Target, a helix-turn-helix domain-containing protein from Erysipelotrichaceae: MTVRRSKQERRAKMRQWLIDLRKDKGLTQEAMAEMLGVTQPSIGLWESGQRTPKPQVAKKVAEILGFDWTKFYEA

Starting binder, a 122-residue nanobody: QVQLVESGGGSVQPGGSLRLSCVVSGYSISEFNFGWFRQVPGKGLEWVSGITKGGARTYYADSVKGRFTISQDNAKNTVYLQMNSLKPEDTAMYYCAAIDVSGGDPPYSVYWGKGTQVTVSS

Predicted starting complex, target first:
């Protein structure tokens, strides 16, 4: 029997701000990945909080999408 | 090595149109993904539109969908942004960016133009 977890009990902290920013720009994960030269699964893992991009990649993402790259590393 | 020069900016009234050009030298535009970005004083850069290399896919921020069209012309080595139905909130410095996705040295390079001003006011 699988117990459904509440949104407040997520194990990985979802990066809703990244999801919202991408959607506000009208980007699919695929289009964002292609523009940035990364894989589409990487975008999904960053957004779900399961992976954090290395600083060099985070800076490129932030440069293109217009946010402070250190936001990837905020609690 | 890669140089991007934007042009075509200017002042227009609301509802007007402008066509921005980004002329690329040093490399073929077929080797890059491109984006248009804009910056309003006191805010960070905002993404506007993108085109994948070879022109295979185009994409737009929601705020400009249906009004702006990105395109490219390989013969002129130029990326365009056709801007129709312009609004005062479109006023910004517009930048073209070339995104090197080939994994060259250095990988993940982004090259920027110097920008062209677009002003929409009565």
């Amino acid at each position: 029997m699988t117990v459904r977890r509440s949104k407040q009990e997520r194990r990985a902290k979802m990066r809703q701000w990244l999801i919202d920013l991408r959607k506000d720009k009208g980007l699919t994960q695929e289009a964002m990945a292609e523009m940035l030269g990364v894989t589409q699964p990487s975008i999904g893992l960053w957004e779900s909080g399961q992976r954090t991009p290395k600083p060099q990649v985070a800076k490129k993402v932030a440069e293109i999408l217009g946010f402070d790259w250190t936001k990837f590393y905020e609690a | 090595q890669v140089q991007l020069v934007e042009s075509g900016g200017g002042s227009v009234q609301p509802g007007g149109s402008l066509r921005l050009s980004c002329v690329v030298s040093g490399y073929s535009i077929s080797e890059f993904n491109f984006g248009w970005f804009r910056q309003v004083p006191g805010k960070g850069l905002e993404w506007v539109s993108g085109i994948t290399k070879g022109g295979a896919r185009t994409y737009y921020a929601d705020s400009v969908k249906g009004r702006f069209t990105i395109s490219q012309d390989n013969a002129k080595n130029t990326v365009y942004l056709q801007m129709n139905s312009l609004k005062p909130e479109d006023t910004a410095m517009y930048y073209c960016a070339a995104i090197d996705v080939s994994g060259g040295d250095p990988p993940y390079s982004v090259y920027w133009g110097k920008g062209t001003q677009v002003t929409v006011s009565s």

The site spans two mostly helical stretches of the target. One offers Lys25, the acidic Glu30 and Glu34, and the nonpolar Leu27, Ala31 and Met35. The other includes Gln56, Lys60, Glu63 and Ile64. The nanobody meets them with its three CDR loops and its framework. Numbering is sequential along each chain and follows no antibody scheme.

All structures here are modeled, so read every effect on binding as a prediction rather than a measurement. Each candidate carries substitutions in the binder and is compared with the parent, the best design so far.

## Candidate 1

Would Asn33Asp + Thr52His be considered an affinity-maturing change?

Prediction: No, it erodes affinity. In the parent, CDR1 Asn33 hydrogen-bonds to the backbone of target Glu34 and touches Met35, while CDR2 Thr52 rests against that same glutamate. The candidate has no reliable pose. Aspartate may suffer because it cannot donate that bond, but neither substitution is isolated.

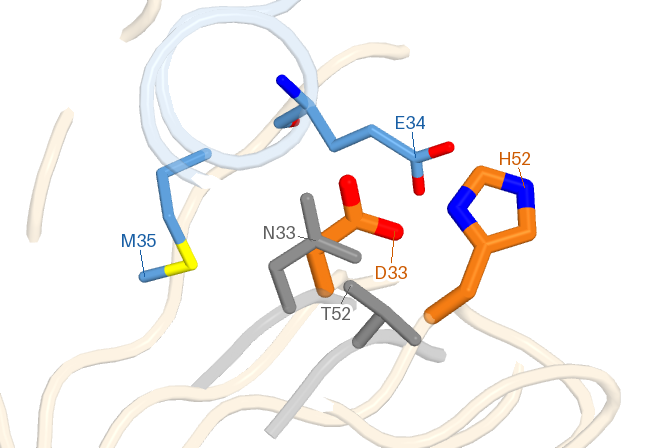
Asn33Asp + Thr52His beside target Glu34 and Met35, with old side chains gray, new ones orange and target residues blue. Each close-up shows one of several predicted models, with close polar atoms joined by dashes; a bond that most other predictions lack is treated as absent in the text.

## Candidate 2

Verdict on Asn33Phe + Thr52Tyr?

Prediction: Detrimental. Aromatic rings replace the two small polar side chains beside target Glu34, and the binder's placement becomes uncertain. Crowding and loss of the asparagine's hydrogen bond are plausible causes.

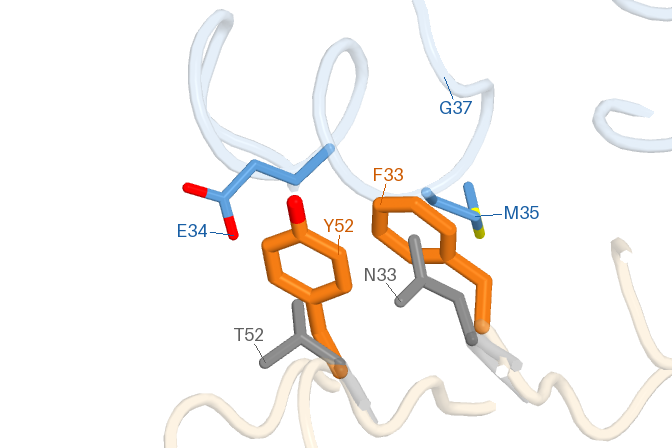
Asn33Phe + Thr52Tyr laid onto the parent's pose, near target Glu34, Met35 and Gly37.

## Candidate 3

Does Tyr108Asn weaken or strengthen binding to the target?

Prediction: Neither; it is about steady, and the parent stays. CDR3 Tyr108 only grazes target Leu36 and Lys60. Asn108 gains a backbone hydrogen bond with that lysine, but binder Val101 loses contact with target Gly37, perhaps offsetting the gain.

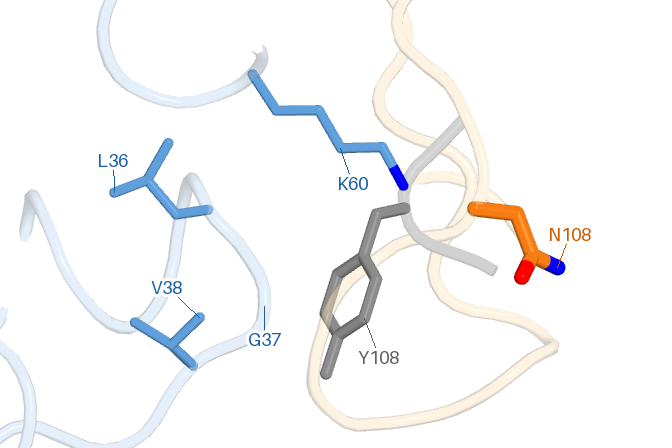
Tyr108Asn with target Leu36, Gly37, Val38 and Lys60.

## Candidate 4

Does Tyr59Arg improve complementarity at the interface?

Prediction: Yes, binding improves greatly, and this becomes the parent. CDR2 Tyr59 lies against target Leu27, Ala31 and Met35. Arg59 keeps the alanine contact and forms salt bridges with target Glu30 and Glu34. A long, positive side chain reaching two acids one helical turn apart probably explains the gain.

The pose also shifts. Binder Phe37 meets target Met35, binder Leu45 meets target Lys25, and binder Trp47 trades its packing against that lysine for a hydrogen bond between their backbones.

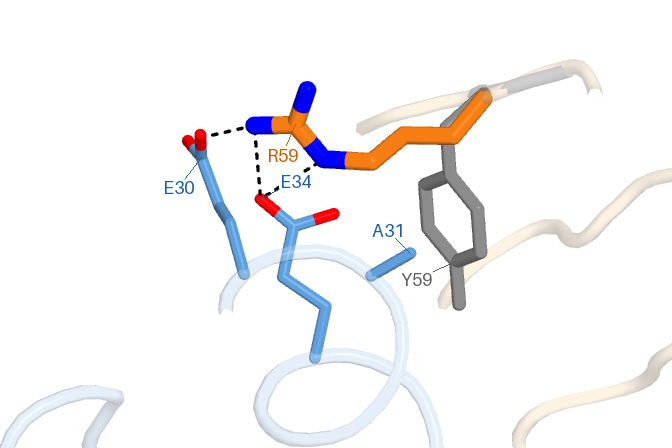
Tyr59Arg with target Glu30, Ala31 and Glu34, the old binder laid onto the new pose.

## Candidate 5

Would Asp105Thr mature affinity?

Prediction: No, it erodes affinity sharply. CDR3 Asp105 merely brushes target Gln56, yet with neutral, branched threonine no dependable pose emerges. So faint a contact does not explain the loss.

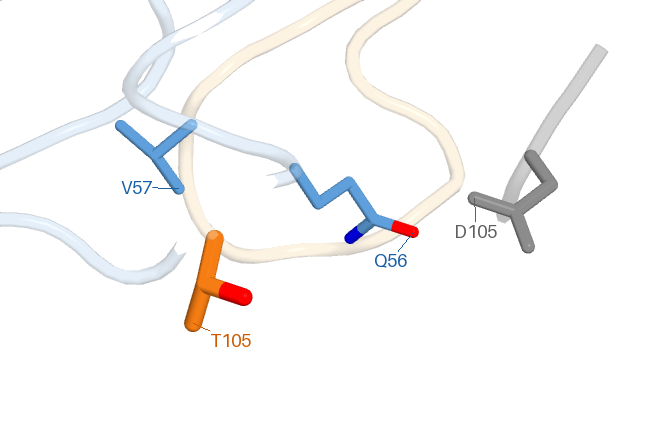
Asp105Thr laid onto the parent's pose, near target Gln56 and Val57.

## Candidate 6

Verdict on Phe32Leu + Tyr108Leu?

Prediction: Beneficial, and both substitutions carry forward. CDR1 position 32 has no stable target contact before or after. In CDR3, Tyr108 rests on target Gln56, whereas Leu108 only skims target Lys60 and Glu63. Binder Trp112 also loses contact with target Ile64. These contacts do not account for the gain, and neither leucine can be credited alone.

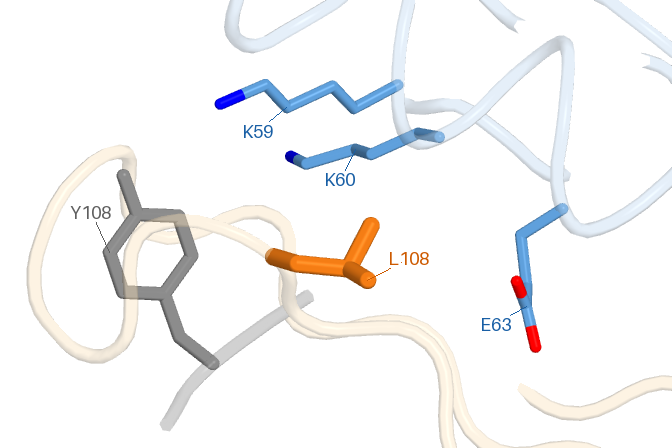
Tyr108Leu with target Lys59, Lys60 and Glu63, the old binder laid onto the new pose.

## Candidate 7

Does Arg59His + Val101Leu + Gly104Leu weaken or strengthen binding?

Prediction: It weakens binding greatly. His59 still touches target Glu30 and Glu34 but, being shorter and mostly uncharged, forms neither salt bridge. In CDR3, Leu101 firms up light contacts with target Leu36 and Gly37, while Leu104 loses glycine's faint touch on target Gln56. The missing salt bridges are the likeliest cause, though not isolated.

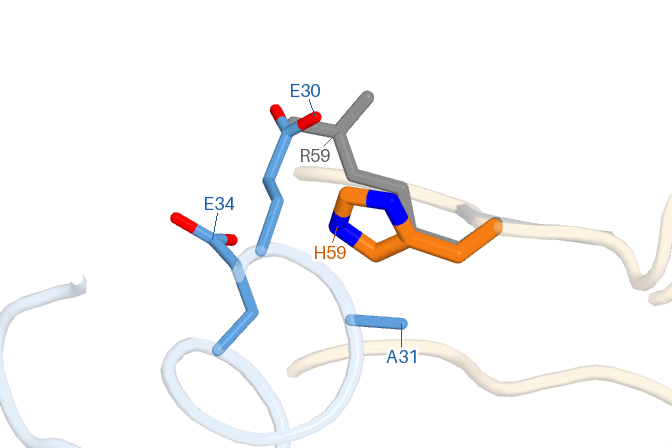
Arg59His with target Glu30, Ala31 and Glu34.

## Candidate 8

Does Gly104Tyr + Pro107Asn + Ser109Tyr improve the fit to the target?

Prediction: Yes, binding improves, and all three CDR3 substitutions enter the parent. Positions 104 and 107 give up marginal contacts with target Gln56. Where Ser109 only grazes target Lys60, Tyr109 lies against both that lysine and target Glu63. The added packing may help, but so may a change in loop shape from replacing glycine and proline.

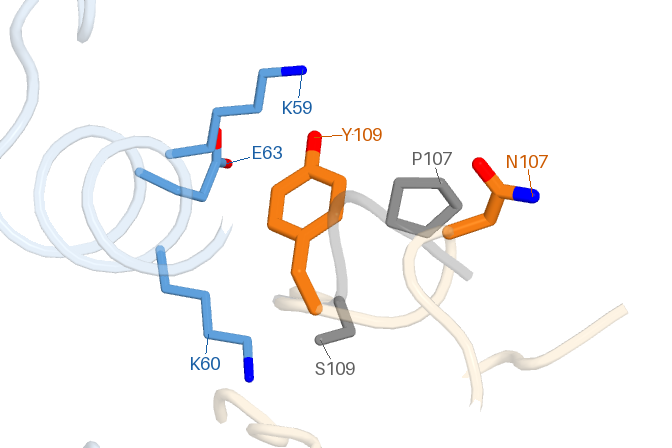
Pro107Asn + Ser109Tyr with target Lys59, Lys60 and Glu63.

## Candidate 9

Would Asp100Thr + Tyr109Ser + Val110Ala count as affinity maturation?

Prediction: No, affinity falls steeply. In the parent's CDR3, Asp100 makes a backbone hydrogen bond with target Lys60. Binder Tyr109 and Val110 both cover target Lys60 and Glu63, and the valine also reaches target Ile64. The candidate cannot be placed reliably, possibly because smaller side chains leave this helix poorly covered.

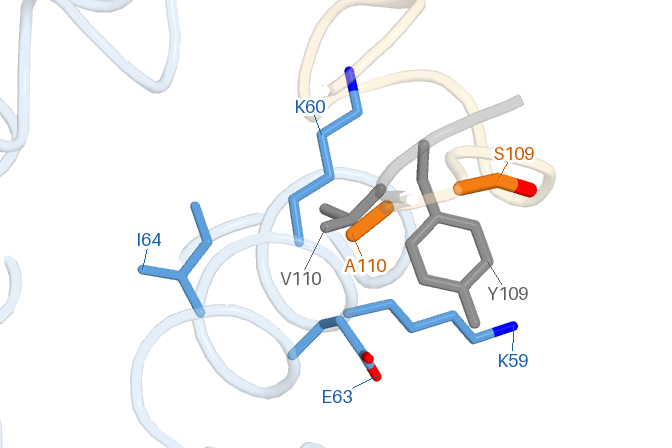
Tyr109Ser + Val110Ala laid onto the parent's pose, near target Lys60, Glu63 and Ile64.

## Candidate 10

Verdict on Arg57Tyr + Asp100Asn?

Prediction: Strongly detrimental. In the parent, CDR2 Arg57 lightly touches target Glu34, and binder Asp100 has its backbone bond with target Lys60. The candidate yields no trustworthy pose. Each substitution removes a charge opposite to that of its target neighbor, so either could cost attraction.

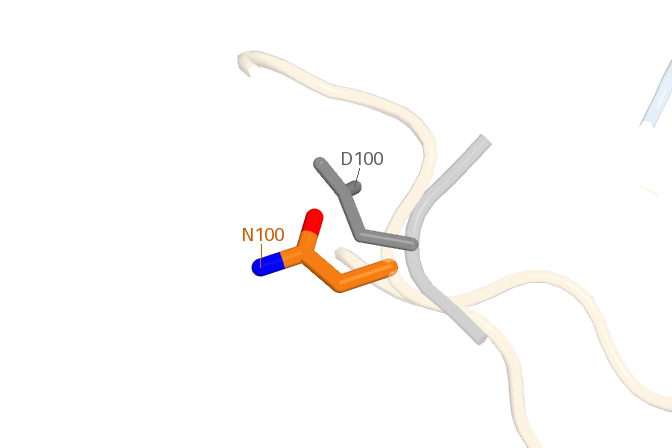
Asp100Asn, with no target residue close enough to draw.

## Candidate 11

Does Asp105His weaken or strengthen binding?

Prediction: It weakens binding severely. As with threonine, the pose becomes uncertain. Aspartate's slight contact with target Gln56 offers little explanation; its charge or its effect on CDR3 shape may matter more.

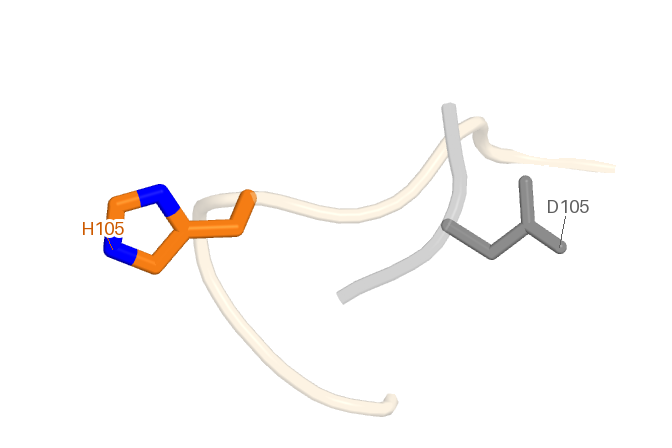
Asp105His laid onto the parent's pose, with no target residue close enough to draw.

## Candidate 12

Does Ser28Thr + Arg59Tyr + Val110Ile improve complementarity?

Prediction: No, binding worsens greatly. CDR1 position 28 has no lasting target contact either way, and Ile110 keeps valine's partners. Tyr59 hydrogen-bonds to target Glu30 but loses the salt bridges to Glu30 and Glu34. That loss probably dominates, despite a new backbone hydrogen bond between binder Leu45 and target Lys25.

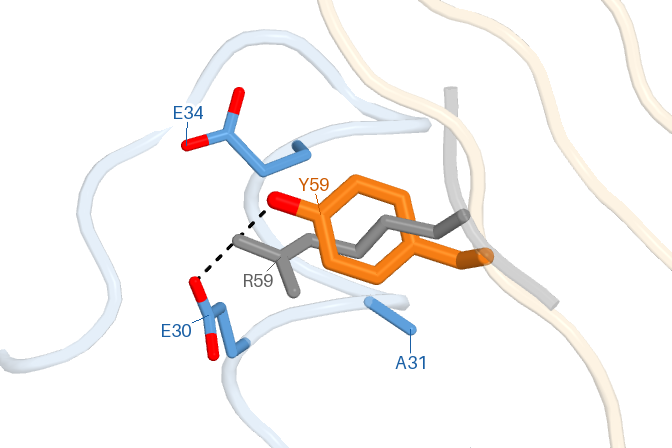
Arg59Tyr with target Glu30, Ala31 and Glu34.

## Candidate 13

Would Asp105Glu be an affinity-maturing change?

Prediction: No, it erodes affinity heavily. Glutamate keeps the charge and adds one methylene near target Gln56, yet gives no reliable pose. Charge alone is evidently insufficient. With threonine and histidine also losing, the loop may need aspartate's particular geometry.

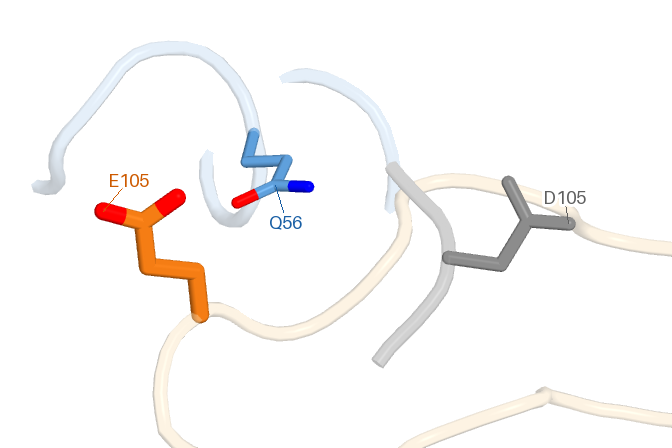
Asp105Glu laid onto the parent's pose, near target Gln56.

## Candidate 14

Verdict on Tyr109Ser?

Prediction: Neutral, so the parent keeps tyrosine. Serine gives up the ring's packing against target Lys60 and Glu63, retaining only a light touch on the lysine. That packing appears dispensable, which points to the other substitutions for both candidate 8's gain and candidate 9's loss.

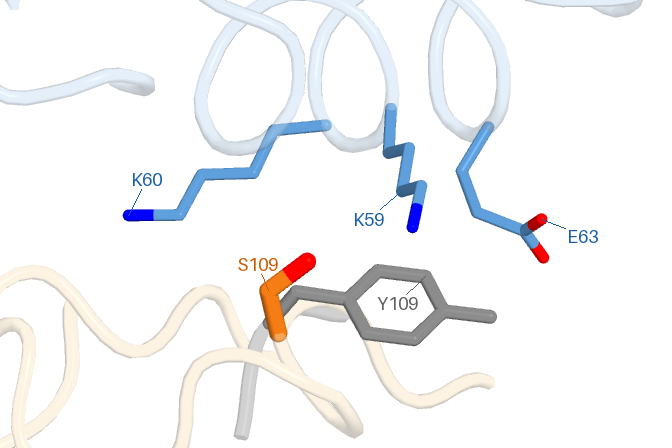
Tyr109Ser with target Lys59, Lys60 and Glu63.

## Candidate 15

Does Asp100Asn + Tyr109Ile weaken or strengthen binding?

Prediction: It weakens binding greatly. Asn100 loses the backbone hydrogen bond with target Lys60, Ile109 holds none of tyrosine's contacts, and binder Trp112 stops packing against target Glu63. Asp100Asn now features in two large losses, which makes it suspect, although it has a companion each time.

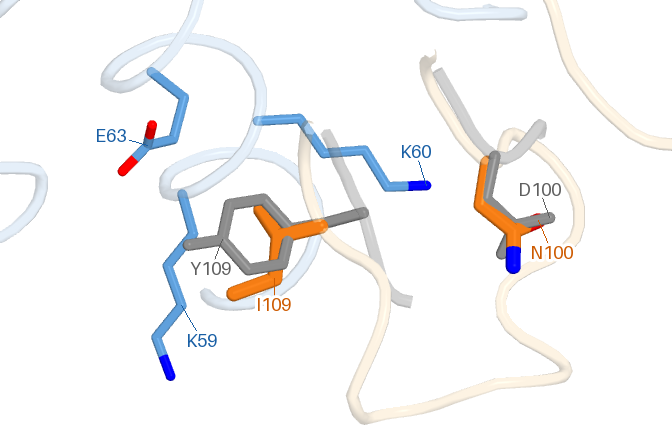
Asp100Asn + Tyr109Ile with target Lys59, Lys60 and Glu63.

## Candidate 16

Does Ile99Leu improve the fit at the interface?

Prediction: No, binding becomes much worse. CDR3 Ile99 sits against target Met35, and with leucine the binder finds no convincing pose. The two side chains share size and nonpolar character, so the position of the branch probably matters for packing or loop shape.

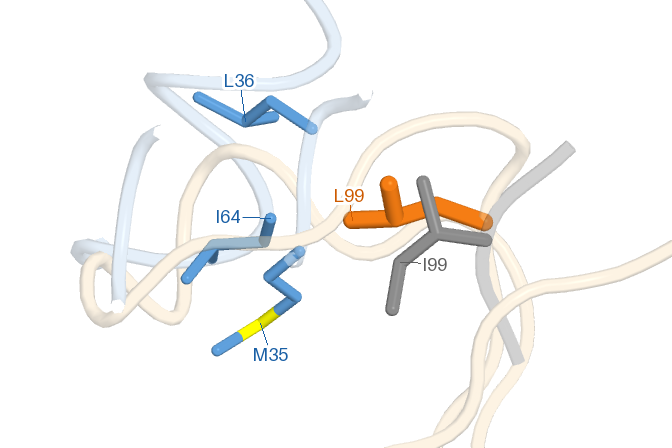
Ile99Leu laid onto the parent's pose, near target Met35, Leu36 and Ile64.

## Candidate 17

Would Tyr109Asp mature affinity?

Prediction: No, it erodes affinity. Asp109 loses the contacts with target Lys60 and Glu63. Since serine sheds most of that packing at no clear cost, the likelier problem is a negative charge near the target's Glu63.

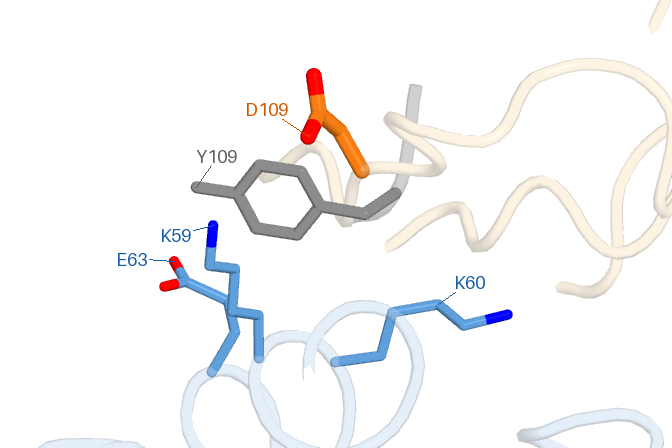
Tyr109Asp with target Lys59, Lys60 and Glu63.

## Candidate 18

Verdict on Asn33Lys?

Prediction: Strongly detrimental. The parent's Asn33 hydrogen-bonds to the backbone of target Glu34 and Met35, and lysine leaves the pose unresolved. Despite the acidic neighborhood, this position seems to need a short, neutral amide, consistent with candidates 1 and 2.

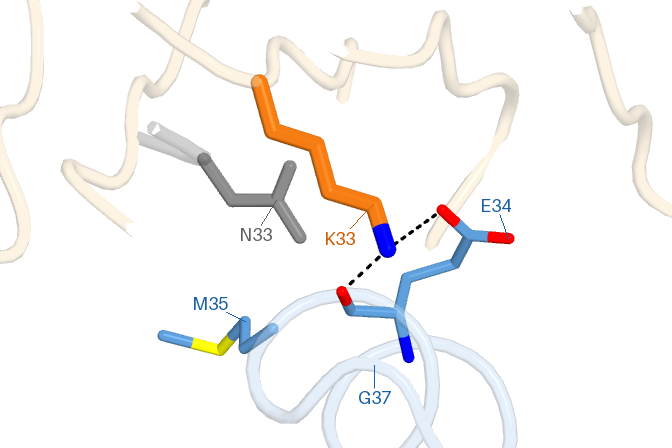
Asn33Lys with target Glu34, Met35 and Gly37.

## The resulting design

The overall best is candidate 8: QVQLVESGGGSVQPGGSLRLSCVVSGYSISELNFGWFRQVPGKGLEWVSGITKGGARTRYADSVKGRFTISQDNAKNTVYLQMNSLKPEDTAMYYCAAIDVSGYDPNLYVYWGKGTQVTVSS

It carries Phe32Leu + Tyr59Arg + Gly104Tyr + Pro107Asn + Tyr108Leu + Ser109Tyr. It is predicted to bind far better than the starting nanobody, with moderate confidence in the modeled interface.

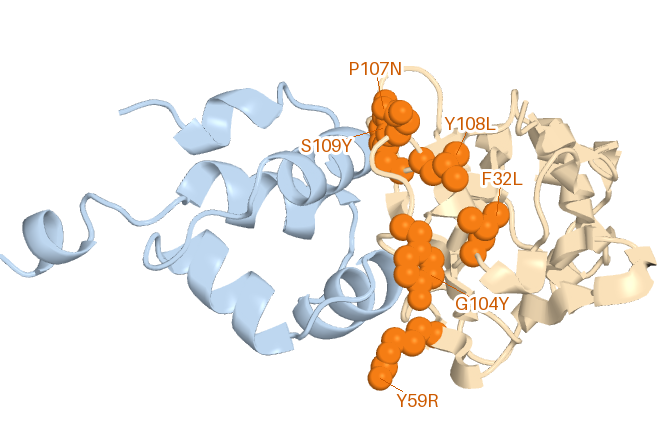
The whole final complex, target pale blue and binder pale orange, with side chains that differ from the start as orange spheres.

## What this target wants

The predictions most clearly favor arginine at binder position 59, bridging target Glu30 and Glu34. Nearby they favor binder Asn33, whose amide reaches the target backbone, and binder Ile99 against target Met35. Framework Phe37, Leu45 and Trp47 add nonpolar packing, though none is varied here.

Along the target helix bearing Lys60, Glu63 and Ile64, the favored design uses binder Asp100 for a backbone hydrogen bond, Val110 for nonpolar packing and Trp112 for a hydrogen bond to the glutamate. Binder position 109 accepts tyrosine or serine. The predictions also strongly prefer binder Asp105, for reasons its contacts do not reveal.

They argue against removing the binder's positive charge at 59, placing bulk or charge at 33, or putting aspartate at 109. Even conservative substitutions deserve caution, since Ile99Leu and Asp105Glu each bring a large predicted loss.